# Designing a nanobody against a PadR family regulator

The target is a PadR family transcriptional regulator from Krasilnikovia cinnamomea.

Target sequence: MHRVDTTQLLKGVLDLAVLAVLCEEDGYGYDILRRLRAAGLADVGDASVYGTLRRLFNAGYLTTYVVPSDEGPHRKYYALNPAGRAELQRGGKVWYGFASTMNDLLRERGTA

Starting nanobody binder, numbered sequentially along the chain: EVQLVESGGGLVQAGGSLRLSCVASGINIAGSPLAWYRQPPGNERDWVATIGPNSTRDADSVKGRFTVSRDNAKNTLYLQMNSLEPEDTATYYCWDSDHFIWGQGTLVTVSS

This is the structural model for those sequences.
Amino acid sequence: MHRVDTTQLLKGVLDLAVLAVLCEEDGYGYDILRRLRAAGLADVGDASVYGTLRRLFNAGYLTTYVVPSDEGPHRKYYALNPAGRAELQRGGKVWYGFASTMNDLLRERGTA
Amino acid sequence: EVQLVESGGGLVQAGGSLRLSCVASGINIAGSPLAWYRQPPGNERDWVATIGPNSTRDADSVKGRFTVSRDNAKNTLYLQMNSLEPEDTATYYCWDSDHFIWGQGTLVTVSS
């Protein structure tokens, strides 16, 4: 039996979540994972984040650069480009409309 | 022709400050990942700082003393150097990783 849980809900919104995190500050893969989890998406995993980053990069929403380090590994950073910022705005608007509809439907059942 | 031209170097006493500039021509640096490197006399180029589209990173040796910034309207990258020490003596170069181009460098000499 398929049950609704956080993992299933996350499947539909991970692209937006990653865009939102990168809008605040550029990040490398593990950093982005930590920031998503700190924001409350505790079940997000490495493979999902790296897959999302690859998808967003291939869609033209991200740029990358390498930051050297004297004392640790060089890290590949991801950043939103202007197209990525526009996609965040567009997708955010879609999300808020969807969330409003769902909130209304759930309130009608007396779950609030 | 695509060029990066550094300026602002010179002789300064320990504890002093300088601001380096890197003016780009032939390319638009807005949104580009840019960096400062330095080459002490007789040594390899060392990374100093990187500015991404939405964040900055600094080498540990300059953290708290140097600040990287950019002015997109002037197509210029800056490095504000405070609390200068003799070991900061080097030729400073700007670097554009998107276009794989170096500036010609500006010499900073910090006397004790």

All structures and outcomes here are computed rather than measured, so real binding may differ.

## CDR1 and CDR2 around the target's Tyr65

Problem: In the starting design, our first reference, CDR2 residue Thr50 rests against the target's Tyr65 and Val67. Is Thr50→Ile likely to harm binding?

Solution: Yes, it is likely harmful. Ile50 touches the same residues, while elsewhere binder Asp98 gains a hydrogen bond to target Thr63 and binder Ser55 loses contact with target Glu25. These changes do not clearly explain the decline.

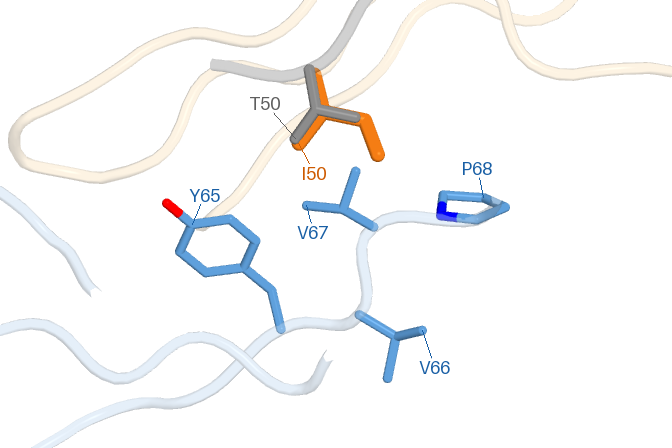
Thr50→Ile, with the old side chain in gray, the new one in orange and target residues Tyr65 to Pro68 in blue. These views use one predicted model apiece and draw its polar contacts as dashes; the text follows the consensus of the predictions, so the two can differ.

Problem: The binder's Pro33, in CDR1, lies against Tyr65 on a target strand. How does binding shift, if at all, with Pro33→Asn?

Solution: Predicted binding shifts sharply downward, and the mutant has no reliable placement on the target. A polar amide may be a poor replacement for proline's rigid, nonpolar ring beside an aromatic side chain.

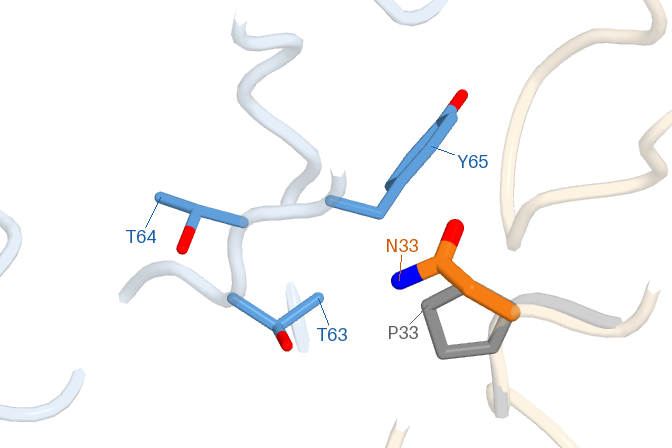
Pro33→Asn, overlaid on the reference pose beside target Thr63, Thr64 and Tyr65.

Problem: Gly52 in CDR2 only grazes the target's Asp26 and Tyr65. Does Gly52→Asn leave binding better or worse than in the reference?

Solution: Far worse, by prediction. No convincing complex emerges, perhaps because this spot has no room for a side chain or needs glycine's backbone freedom.

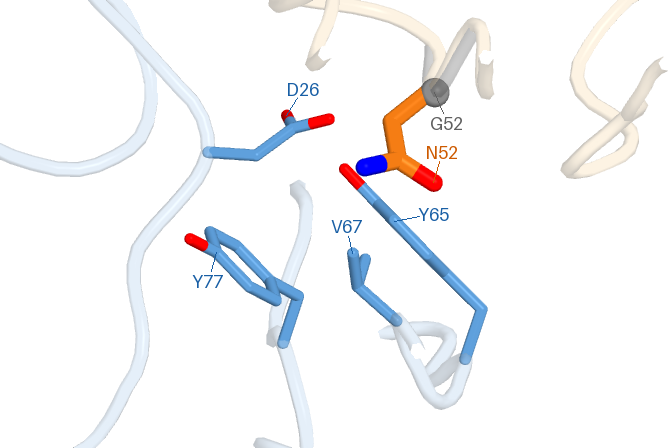
Gly52→Asn, overlaid on the reference pose near target Asp26, Tyr65, Val67 and Tyr77.

Problem: Arg57 in CDR2 forms a salt bridge with target Glu25, touches target Val67 and Tyr77, and hydrogen-bonds to that tyrosine. What would you expect from Arg57→Asp?

Solution: Expect much weaker binding. The mutant's position is uncertain, but a short, negative side chain would probably give up the packing and could repel the target's Glu25 and Asp26.

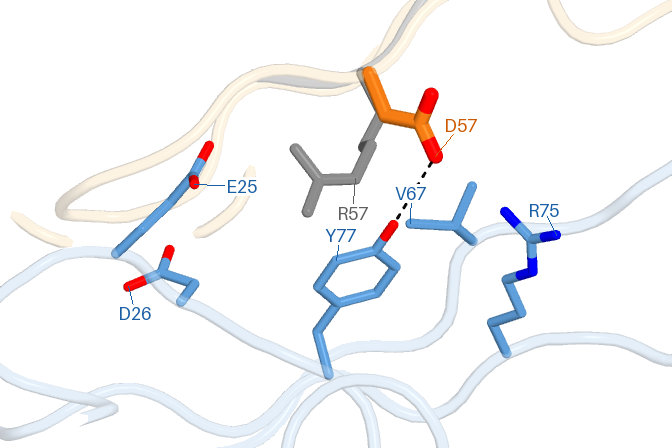
Arg57→Asp with target Glu25, Asp26, Val67, Arg75 and Tyr77.

Problem: Pro33→Lys replaces the binder's proline against target Tyr65 with a long, positive side chain. What do you predict for complex formation?

Solution: It is predicted to be strongly disfavoured, with no dependable bound arrangement. As with asparagine, trading a compact nonpolar contact for a polar group is a plausible cause.

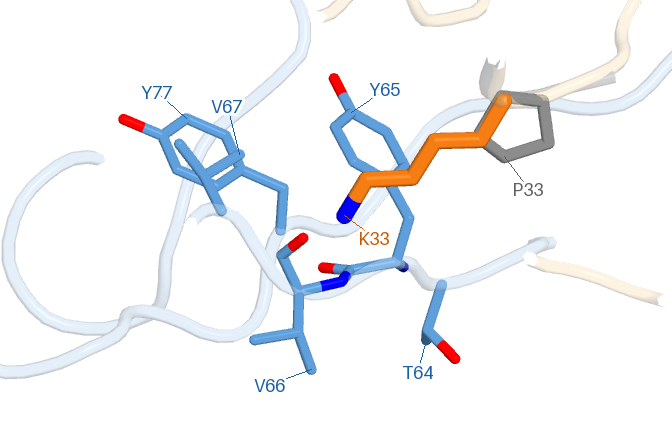
Pro33→Lys, overlaid on the reference pose near target Tyr65, Val67 and Tyr77.

## CDR2 between the acidic loop and the strands

Problem: The binder's Asn54 touches Glu25 and Asp26 in a target loop. Its backbone hydrogen-bonds to Asp26, and its side chain to both Asp26 and the target's helical Arg85. Is Asn54→Thr likely to be harmful?

Solution: Yes, likely very harmful. The mutant cannot be placed with confidence. Threonine branches close to the backbone and lacks the amide, so it may be unable to sustain these hydrogen bonds.

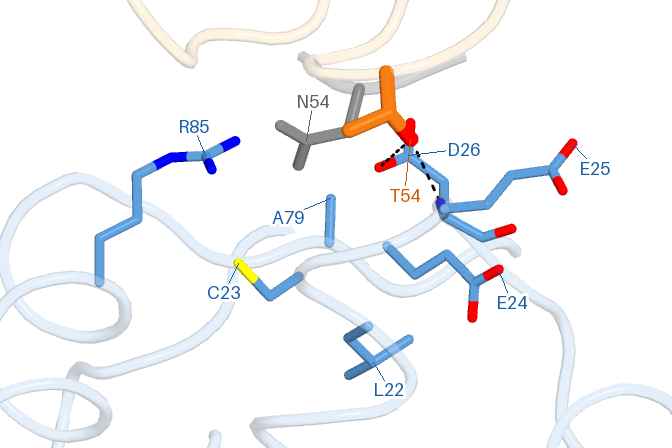
Asn54→Thr among target residues including Glu25, Asp26 and Arg85.

Problem: Binder Thr50 still sits against target Tyr65 and Val67. Which way, if either, does binding move with Thr50→Pro?

Solution: Modelled binding drops steeply, and no trustworthy pose is found. Proline removes a backbone hydrogen-bond donor and restricts the chain, which could distort the start of CDR2.

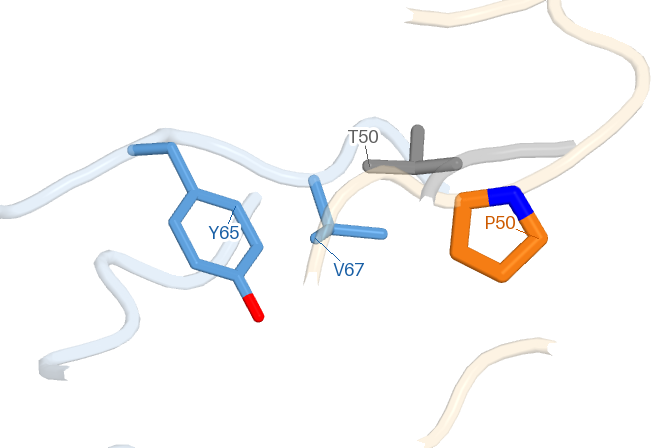
Thr50→Pro, overlaid on the reference pose beside target Tyr65 and Val67.

Problem: Arg57→His puts a ring in place of the binder arginine that pairs with target Glu25 and contacts target Val67 and Tyr77. Is binding better or worse than in the reference?

Solution: It is predicted to be better, and this mutant becomes the reference. His57 loses the salt bridge and the hydrogen bond to Tyr77, but stays against Val67 and Tyr77 and hydrogen-bonds to target Tyr65. Binder Ser55 now bonds to the backbone of target Asp26, giving up its earlier bonds to Asp26 and Tyr65 and its contact with Glu25. A polar ring that fits among the tyrosines may matter more here than positive charge.

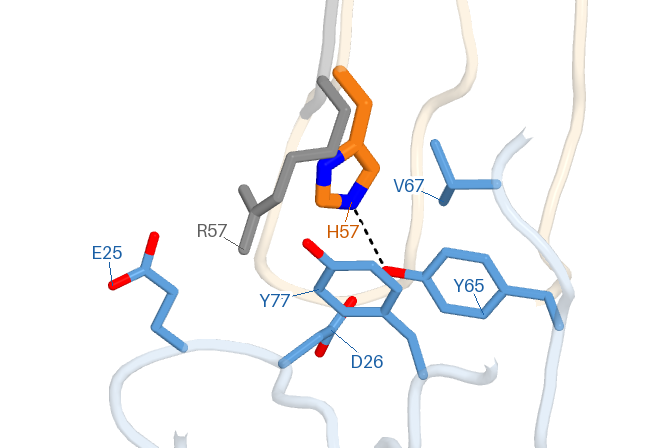
Arg57→His with target Glu25, Asp26, Tyr65, Val67 and Tyr77.

## The three CDRs on the strand surface

Problem: Ser97 in CDR3 makes only glancing contact with target Tyr65. What would you expect if Ser97→Phe were applied?

Solution: Expect stronger binding, probably. Phe97 packs against Tyr65, and binder Pro33 gains contact with target Thr63, although binder Asn54 loses its side-chain bond to target Asp26. The phenyl ring probably covers tyrosine surface that serine could hardly reach. This mutant, carrying His57 and Phe97, becomes the reference.

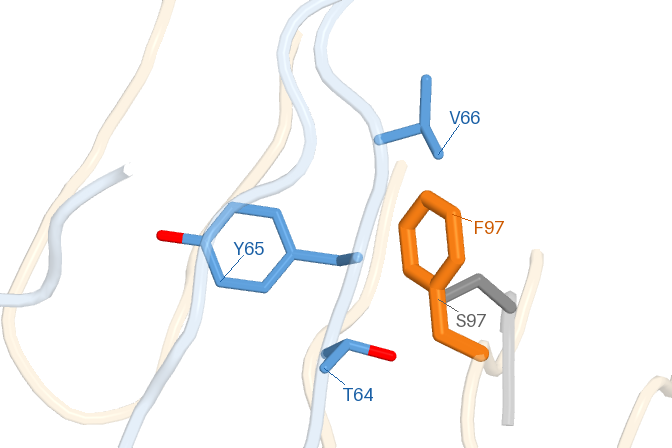
Ser97→Phe beside target Thr64, Tyr65 and Val66.

Problem: Gly52→Phe puts the same ring at another binder position that just brushes target Tyr65, as well as target Asp26. What is your prediction for complex formation?

Solution: It is predicted to be heavily disfavoured, and the binder finds no settled position. Sparse contact at Gly52 apparently does not mean there is space to fill.

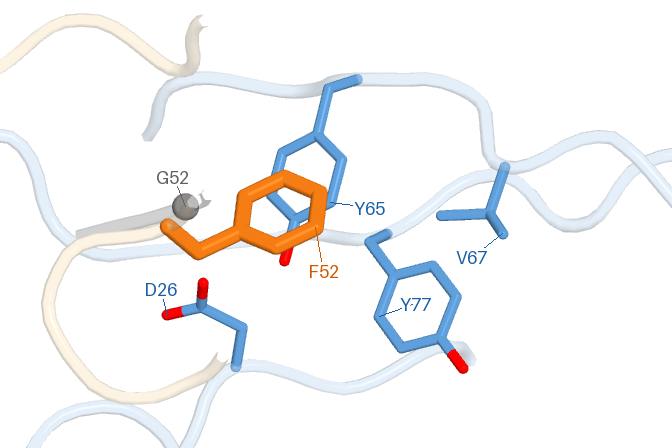
Gly52→Phe, overlaid on the reference pose near target Asp26, Tyr65, Val67 and Tyr77.

Problem: Binder Pro33 now touches both Thr63 and Tyr65 of the target. Is Pro33→Ala likely to hurt binding?

Solution: Yes, it likely does. Ala33 keeps the Tyr65 contact but loses Thr63. A small nonpolar residue seems to replace proline only in part, though the penalty is milder than those of asparagine and lysine in the starting design.

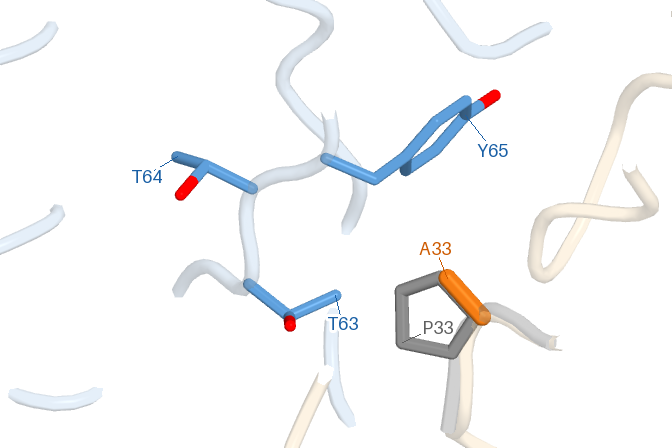
Pro33→Ala beside target Thr63, Thr64 and Tyr65.

Problem: Binder His57 nestles against target Tyr65, Val67 and Tyr77 and hydrogen-bonds to Tyr65. How does binding shift, if at all, with His57→Asn?

Solution: It shifts downward in the prediction. Asn57 retains only Val67, and binder Ser55 loses its bond to the backbone of target Asp26. The smaller amide probably cannot span the tyrosines as the ring does.

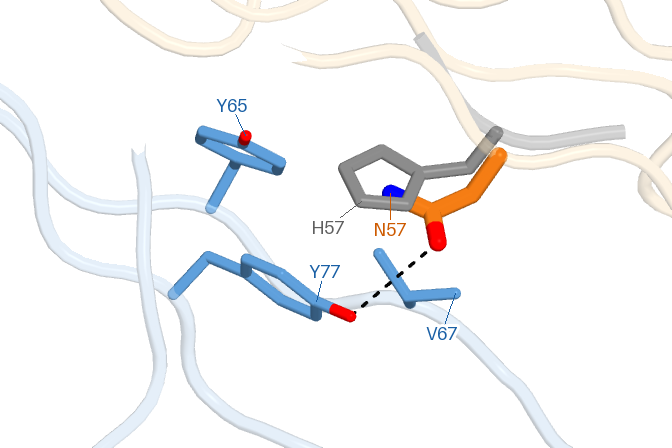
His57→Asn with target Tyr65, Val67 and Tyr77.

Problem: Gly52→Leu adds an aliphatic side chain where the binder skims target Asp26 and Tyr65. Does it bind better or worse than the reference?

Solution: Much worse, as computed, with no credible docking. Polar, aromatic and aliphatic substitutions all fare badly here, which points to size or backbone shape as the constraint.

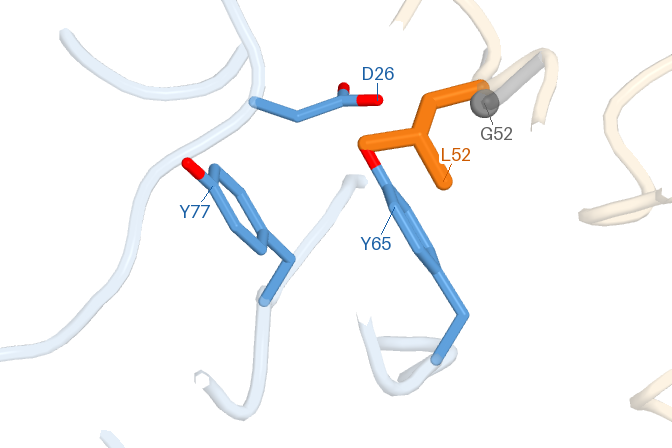
Gly52→Leu, overlaid on the reference pose near target Asp26, Tyr65 and Tyr77.

Problem: Binder Gly52 remains at the fringe of target Asp26 and Tyr65. What would you expect from Gly52→Asn now that the binder carries His57 and Phe97?

Solution: Expect far weaker binding. This time the binder adopts a different pose, in which Asn52 touches target Tyr65 and Val66 and hydrogen-bonds to the Val66 backbone. The move suggests that the reference pose cannot accommodate the side chain.

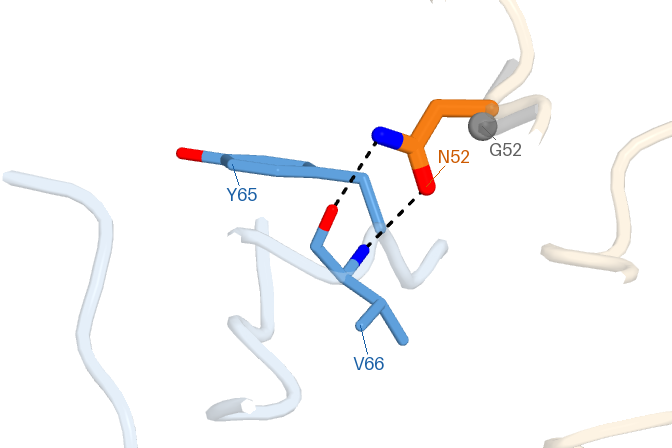
Gly52→Asn beside target Tyr65 and Val66, with the reference binder overlaid on the mutant's pose.

## The CDR2 tip beside the target's Asp26 and Arg85

Problem: Binder Asn54 touches target Glu25, hydrogen-bonds to target Arg85 and bonds through its backbone to target Asp26. What does Asn54→Glu do to complex formation?

Solution: It is predicted to be strongly disfavoured. Glu54 still touches Glu25 and forms a salt bridge with Arg85, but its backbone bond to Asp26 disappears, as does binder Ser55's bond to the Asp26 backbone. Negative charge beside this acidic loop may cost more than the salt bridge returns.

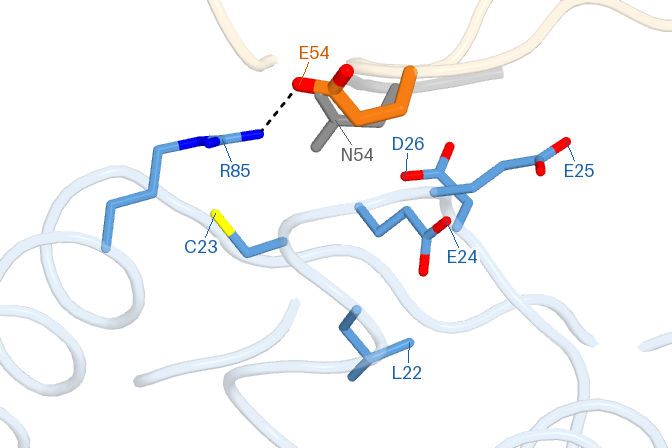
Asn54→Glu with target residues Leu22 to Asp26 and Arg85.

Problem: Asn54→Trp puts a large aromatic group at the same binder position, which contacts target Glu25, Asp26 and Arg85. Is this substitution likely to harm binding?

Solution: Yes, likely so, though less than glutamate. Trp54 lies against Glu25 and Arg85 and preserves the backbone bond to Asp26, but makes no hydrogen bond to Arg85. The added packing apparently does not make up for that loss.

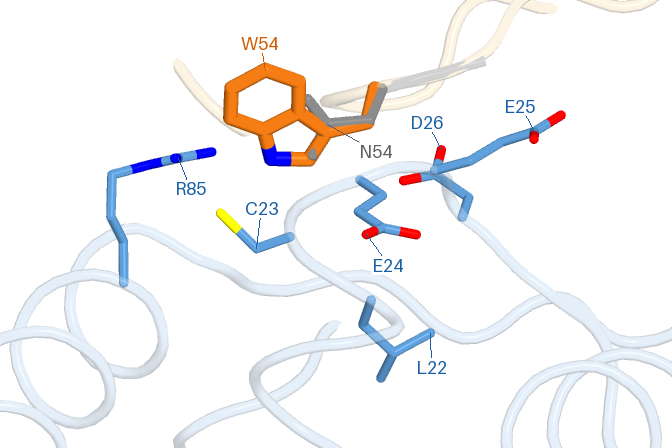
Asn54→Trp with target residues Leu22 to Asp26 and Arg85.

## The whole interface

The best design carries Arg57→His and Ser97→Phe. It is predicted to bind far better than the starting nanobody, with moderate confidence in the modelled interface.

Final sequence: EVQLVESGGGLVQAGGSLRLSCVASGINIAGSPLAWYRQPPGNERDWVATIGPNSTHDADSVKGRFTVSRDNAKNTLYLQMNSLEPEDTATYYCWDFDHFIWGQGTLVTVSS

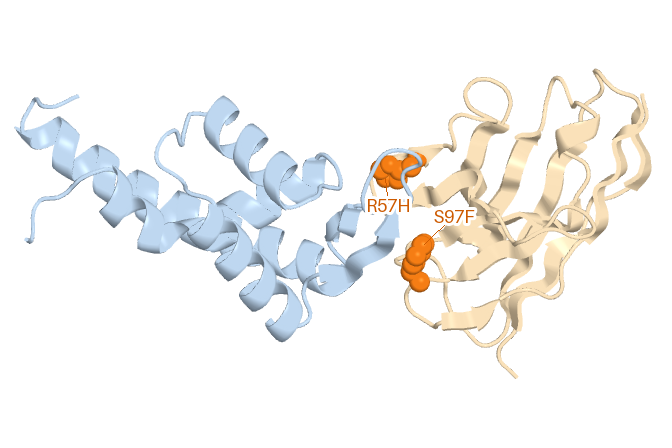
The final complex, with the target in pale blue, the binder in pale orange and the binder's His57 and Phe97 side chains as orange spheres.

The predictions favour a binder that surrounds the target's Tyr65 with rings: proline at binder position 33, phenylalanine at 97, and histidine at 57, which supplies a hydrogen bond and also reaches target Val67 and Tyr77. Alongside these, they favour threonine at binder position 50 and glycine at 52. At the target's acidic loop they favour a small neutral amide, binder Asn54, which bonds to target Arg85 and joins binder Ser55 in holding target Asp26.

Other contacts appear in the model but are untested by substitution: binder Trp47 with target Val67 and Pro68, binder Pro53 with target Ala79, and binder Asp98 with target Thr63.

In the binder, the predictions argue against adding bulk at 52, removing the rings at 33 or 57, placing isoleucine or proline at 50, and using threonine or tryptophan at 54. They also strongly disfavour acidic side chains at 54 and 57, even where a new salt bridge can form.